Interviewer: The target is a Streptomyces Gfo/Idh/MocA-like oxidoreductase N-terminal domain-containing protein: MTGNPNAPLRVALVGYGLAGSVFHAPLIAATEGLTLDTVVTSNEERRAQARAEFPGVRFAASPDELWPRADELDLIVIASPTRPTSDSRRPPSRPVCR

The starting binder is a nanobody, numbered sequentially: QVQLVESGGGSVQAGGSLRLSCAASGTTSNIFQMGWFRQAPGKEREGVAALATIGGPPYYADSVKGRFTVSLDNAKNTVYLQMNSLKPEDTALYYCAAFPGILVRLDRYPGYGYWGQGTQVTVSA

Folding the sequences together gives this model.
Amino acid sequence: MTGNPNAPLRVALVGYGLAGSVFHAPLIAATEGLTLDTVVTSNEERRAQARAEFPGVRFAASPDELWPRADELDLIVIASPTRPTSDSRRPPSRPVCR
Amino acid sequence: QVQLVESGGGSVQAGGSLRLSCAASGTTSNIFQMGWFRQAPGKEREGVAALATIGGPPYYADSVKGRFTVSLDNAKNTVYLQMNSLKPEDTALYYCAAFPGILVRLDRYPGYGYWGQGTQVTVSA
């Protein structure tokens, strides 16, 4: 069987805190043409969460572990930390993941 | 939003050097990669060199490896392109670009990002 010429672009997501787990990962997974390949975090609880939400996802402990295998990826998304304590608002328009 | 201000283009004889610079201003906190693309007449735009703001190795097109050096000053949100040993084939309109993600390969970039107006580089034989 010939390969799929429309294979999704492989995304590495750096960070799986609030922004990563609530906004970025669900958005990537809901976007046609993208697939969440790797989550970069050293936190074991966050890895367990990501594994449960995205079965088959791979992990790296830091971006330094990511660079040697960058040729297995297409796009790297940086999940910025949520703003420091004084700004709790998120843009209301795109909280939804698919 | 993000504004990109380019400088350093011009005309030079083959074998010469030029240094391009591009400063980003505005809402730069979501910029994670800066780099350079070029387009010669009758050709598709191609990625030349880029650096991620979080570190990692630079990207270079095969045609410029060993001759061009990209560097990034995160404090100034400024990307540079040192172009040495210039050839007539390097003649093109050079664009600064800034992206909210990190493209692993610049030959298949999405239509997102911020772009400068371009600066002409002309290399005469």

Where do they meet?

Designer: The binder's CDR3 lies along a target strand and loop, hydrogen-bonding backbone to backbone with I76 and D74. Its CDR1 touches target I78, and its CDR2 meets target W67 on a helix. All structures and binding effects here are computed predictions, not laboratory measurements.

Interviewer: Binder V104 contacts target A70, L73, D74 and I76, with a backbone hydrogen bond to D74. What is the expected affinity change for V104P?

Designer: An increase, making it the running best. Proline keeps those contacts but cannot donate a backbone hydrogen bond. Binder R105 gains one to target A70's backbone, perhaps because proline stiffens the loop favorably.

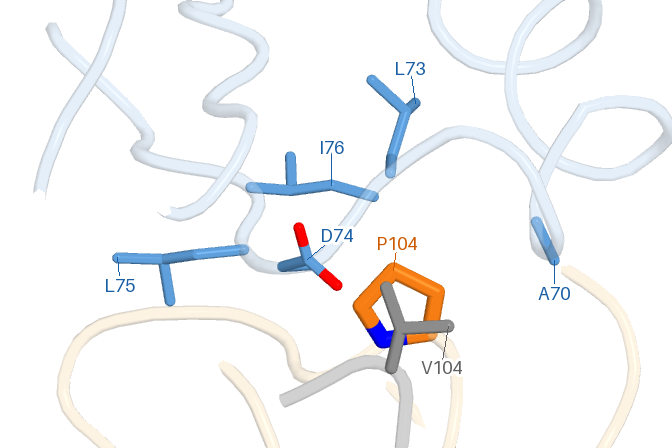
V104P beside target A70 and L73 to I76, with the old side chain gray, the new one orange and target residues blue. Here and below, any dashes link polar atoms that lie close in one sampled model; some don't hold up in repeat predictions, and the text doesn't count them.

Interviewer: Binder F32 rests against target I78. Does F32L reduce predicted affinity?

Designer: Yes, sharply. Leucine still reaches I78, but binder I54 loses target W67. The aromatic ring may help position the neighboring loop.

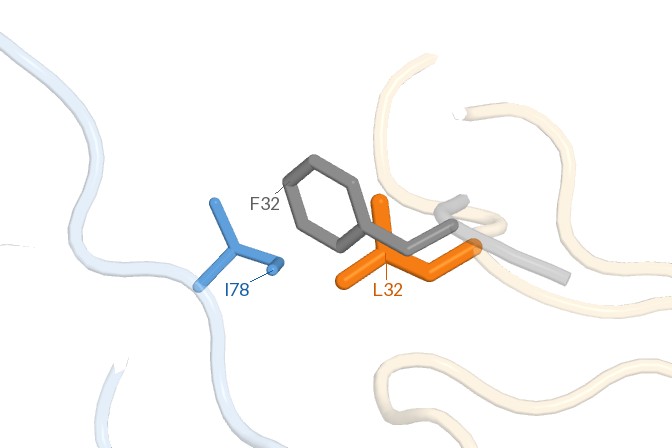
F32L beside target I78.

Interviewer: Binder G101 grazes target I76. Binder I102 contacts target W67, I76 and I78. Binder R105 forms a salt bridge with target D74 and hydrogen bonds to the A70 and L73 backbones, near the like-charged R10. Claim: G101L+I102E+R105K beats the running best. Agree?

Designer: Disagree; it is predicted to bind far worse, with no reliable placement. Burying glutamate among hydrophobic residues could be costly, but the swaps aren't separated.

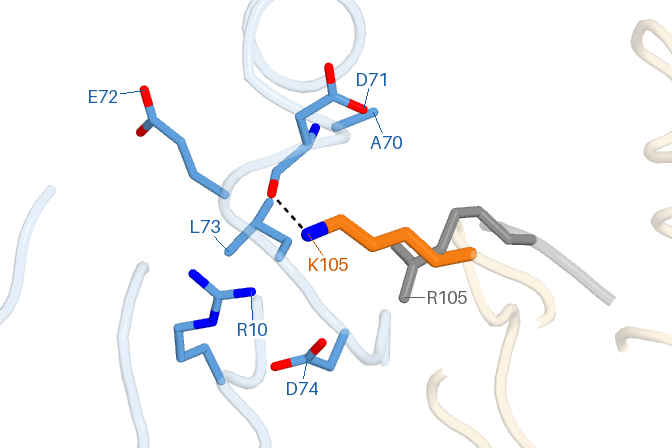
R105K with target R10 and A70 to D74.

Interviewer: Binder I102 also makes the backbone bond to target I76. What change is expected from I102Y alone?

Designer: A large decrease, and the complex becomes uncertain. Tyrosine may be too bulky for the space among target W67, I76 and I78.

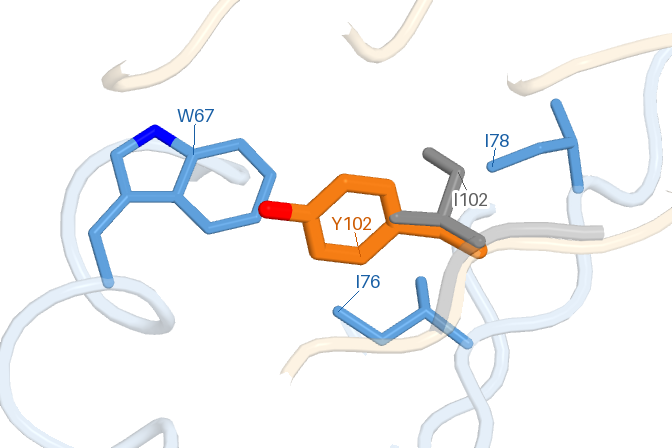
I102Y among target W67, I76 and I78.

Interviewer: Binder Y112 leans on target L75, while I102 and R105 hold the strand and loop. Does I102L+R105Q+Y112F reduce modelled affinity?

Designer: Yes, greatly, leaving no trustworthy arrangement. Leucine changes the branching and glutamine removes the charge facing target D74, though either explanation is a guess.

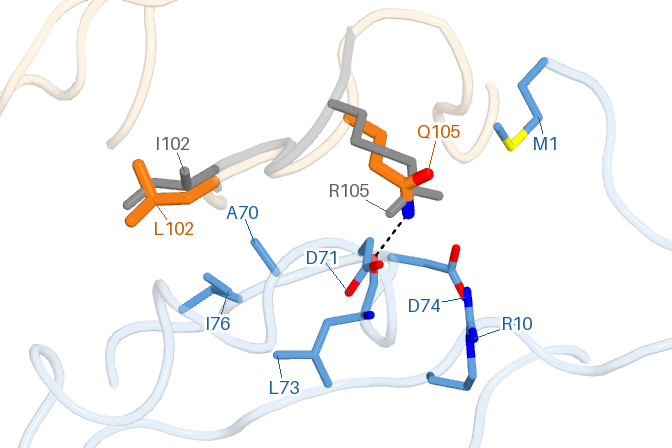
R105Q and I102L near target R10, A70, D74 and I76.

Interviewer: Claim: Y112F by itself, at that contact with target L75, improves binding. Agree?

Designer: Disagree; the prediction is about equal, so the running best stands. The binder shifts, but the ring stays on L75. The hydroxyl seems dispensable, which points to I102L, R105Q or both in the previous step.

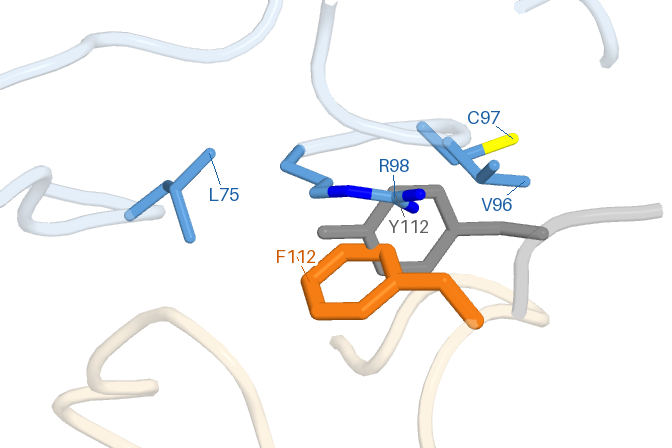
Y112F with target L75 and V96 to R98.

Interviewer: Binder G101 only brushes target I76. What should G101V do to affinity?

Designer: The model gives an increase, and this becomes the running best. The binder resettles with valine against target L75. It probably covers hydrophobic surface that glycine leaves bare, and its branched shape suits an extended backbone.

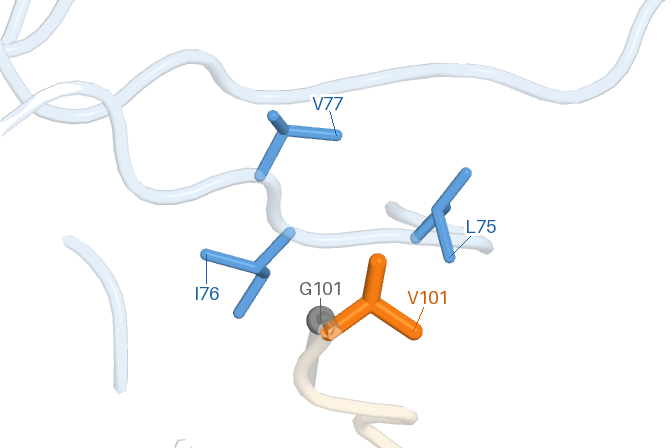
G101V beside target L75, I76 and V77.

Interviewer: Binder F32 touches target I78, V101 touches L75, and I102 touches I76 and I78. Does F32I+V101Y+I102S reduce predicted affinity?

Designer: Yes, severely, and no convincing complex emerges. Three hydrophobic contacts change at once, so no single swap takes the blame.

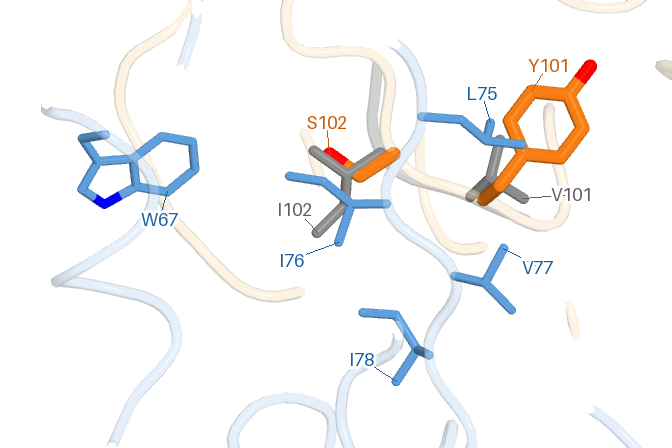
I102S and V101Y near target W67 and L75 to I78.

Interviewer: Binder P58, in CDR2, has no lasting target contact. Claim: P58T binds better than the running best. Agree?

Designer: Disagree; it is predicted to bind worse. Threonine makes no lasting contact either, but the binder moves. Its I54 gains target I78, its I102 loses I78, and its R105 loses the bond to target A70. Proline may be supporting the loop's shape.

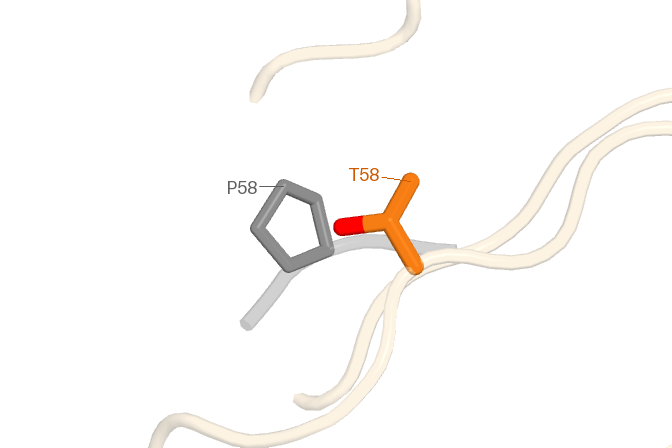
P58T, with no target residue close enough to draw.

Interviewer: Binder P57 sits against target W67. What is the expected change for P57W?

Designer: A decrease. Tryptophan reaches target L66, W67, A70 and I76, yet the binder shifts and its I54 loses W67. The wider contact apparently doesn't repay disturbing the fit around proline.

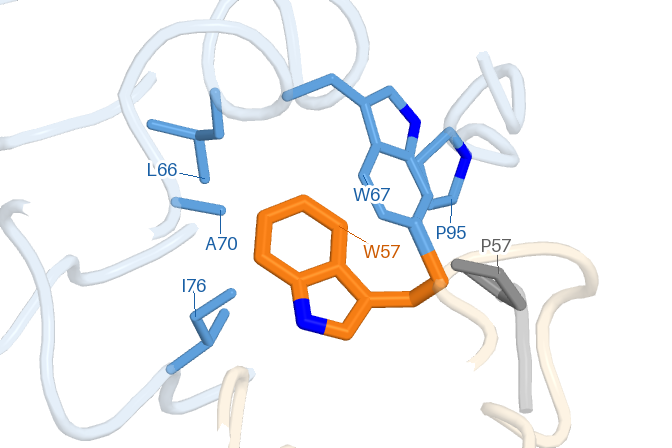
P57W among target L66, W67, A70 and I76.

Interviewer: Binder S29 skims target R83, G55 skims W67, and P104 nestles against A70, L73, D74 and I76. Does S29A+G55R+P104N reduce computed affinity?

Designer: Yes, by a lot, and the binding arrangement is unresolved. Polar asparagine may suit that largely hydrophobic patch poorly, or arginine may crowd W67.

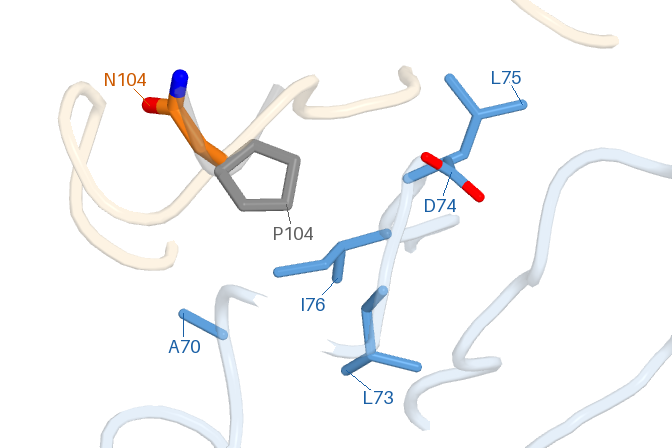
P104N beside target A70 and L73 to I76.

Interviewer: Binder T28 has a hydrogen bond involving backbone with target R83, G55 lightly touches W67, and R105 pairs with D74. Claim: T28L+G55P+R105L is an improvement. Agree?

Designer: Disagree; modelled binding is weaker. In the shifted complex, binder L28 loses steady contact, P55 gains a backbone bond to target W67, and L105 lies against target A70 and D71. Binder R108 also nears the like-charged target R10. Losing the salt bridge plausibly contributes, but isn't isolated.

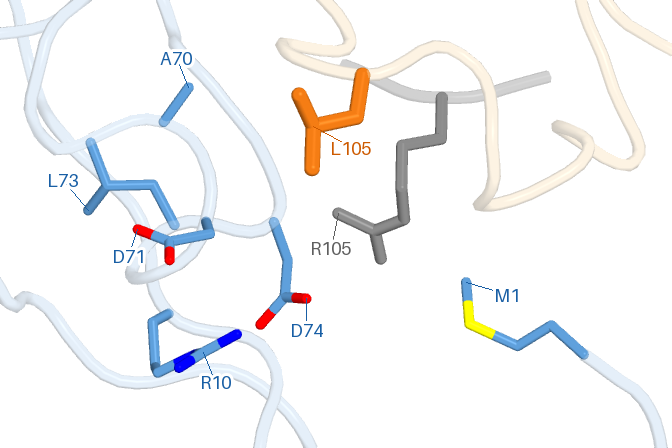
R105L near target R10, A70, D71, L73 and D74.

Interviewer: Binder I54 contacts target P63 and W67. What change is expected from I54Y?

Designer: A decrease. Tyrosine leaves both and merely grazes target T82, suggesting that the ring fits the helix less well than isoleucine.

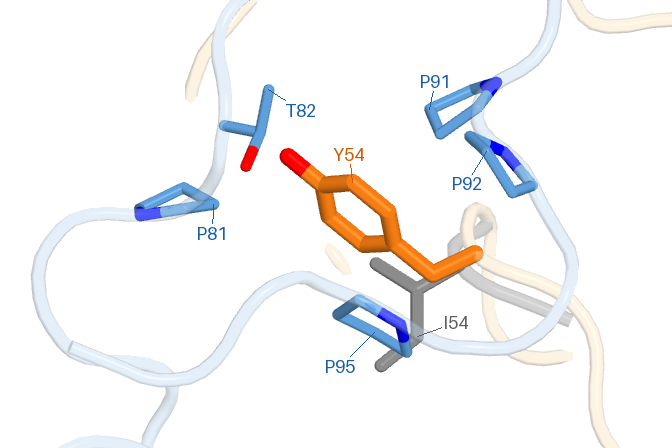
I54Y near target P81 and T82, with the old binder overlaid on the new pose.

Interviewer: Binder F32 covers target I78, A52 just reaches W67, and R105 pairs with D74. Does F32H+A52E+R105I reduce predicted affinity?

Designer: Yes, heavily, with no dependable docking. Adding polarity beside hydrophobic residues and removing a salt bridge could each hurt.

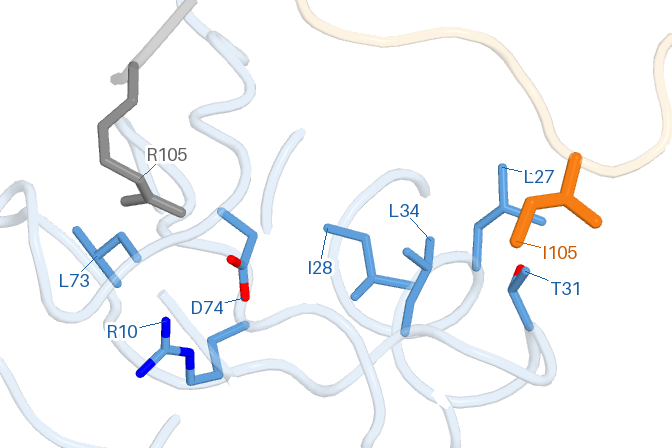
R105I near target R10, L73 and D74, with the variant overlaid on the earlier design's pose.

Interviewer: Binder S29 has that glancing contact with target R83. Claim: S29D beats the running best. Agree?

Designer: Disagree; predicted binding is about equal, and the swap isn't kept. The binder shifts, and aspartate finds no steady partner, not even R83. This position seems peripheral.

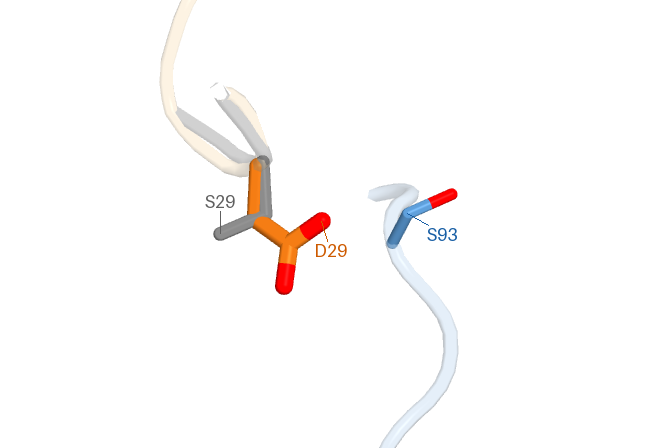
S29D near target S93, with the old binder overlaid on the new pose.

Interviewer: Back to binder P57, against target W67. What is expected from P57L?

Designer: A decrease. Leucine hardly reaches W67, although binder I102 picks it up as the complex shifts. Together with P57W, this suggests proline's compact, rigid ring matters.

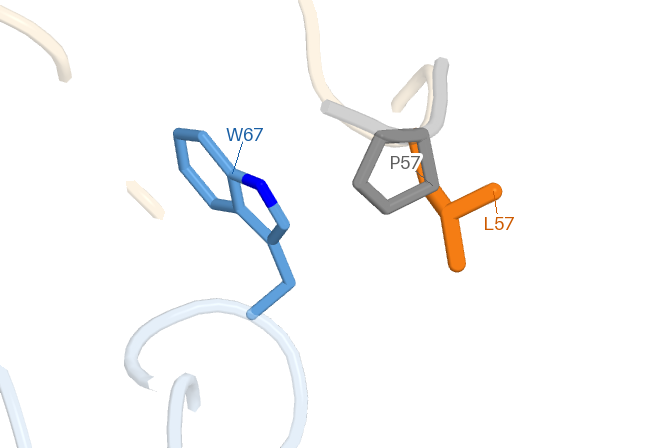
P57L beside target W67.

Interviewer: Binder F32 still contacts target I78. With V101 now present, does F32L reduce modelled affinity?

Designer: Yes, clearly, though less steeply than before. Leucine again keeps I78, so the contacts don't explain the loss.

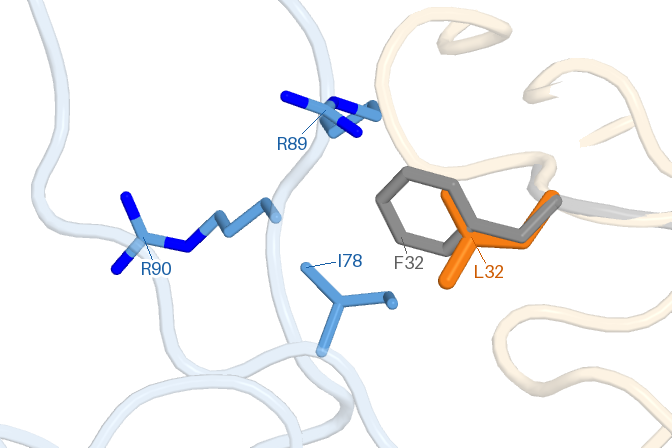
F32L with target I78, R89 and R90, the old binder overlaid on the new pose.

Interviewer: Binder P100 and R108 lack steady target contacts, while P104 meets target A70, L73, D74 and I76. Claim: P100N+P104L+R108V beats the running best. Agree?

Designer: Agree, it is predicted to bind better and is kept. Binder L104 contacts target L73 through I76 and restores the backbone bond to D74. Binder V108 reaches target L9, while N100 has no steady partner. As the binder shifts, its I102 loses target I78 and its R105 loses both bonds to target backbone. Added hydrophobic contact and backbone pairing may outweigh those losses, but no swap earns separate credit.

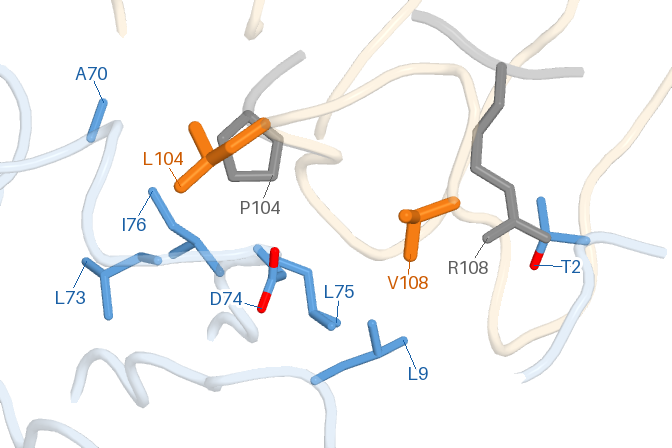
P104L and R108V with target L9, A70 and L73 to I76.

Interviewer: Which design is best overall?

Designer: That one, carrying P100N+G101V+V104L+R108V relative to the start. Its interface is confidently modelled and its predicted binding is far better.

Its sequence is: QVQLVESGGGSVQAGGSLRLSCAASGTTSNIFQMGWFRQAPGKEREGVAALATIGGPPYYADSVKGRFTVSLDNAKNTVYLQMNSLKPEDTALYYCAAFNVILLRLDVYPGYGYWGQGTQVTVSA

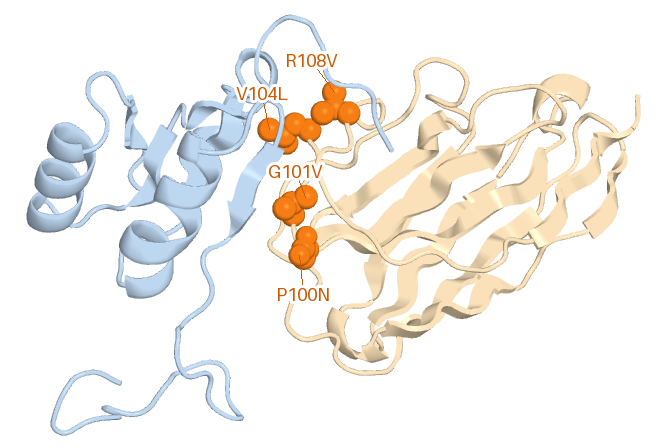
The final complex, with the target pale blue, the binder pale orange and side chains that differ from the start as orange spheres.

Interviewer: What does this target want from a binder?

Designer: The predictions favor a CDR3 that pairs backbones with target D74 and I76 and covers the surrounding hydrophobic surface. That means binder V101 on target L75, I102 on I76, and a nonpolar residue at 104, leucine in the best design. That design also sets V108 on target L9 and keeps R105's positive charge opposite D74.

Outside CDR3, they favor binder F32 on target I78, I54 by the helix, and prolines at 57 and 58, the first against W67. Binder positions 29 and 112 tolerate the swaps tried. Avoid large rings at 54, 57 and 102, and leucine at 32 or 57. Be wary of polar residues at 102 and 104 or of replacing R105, though that evidence comes from combined swaps.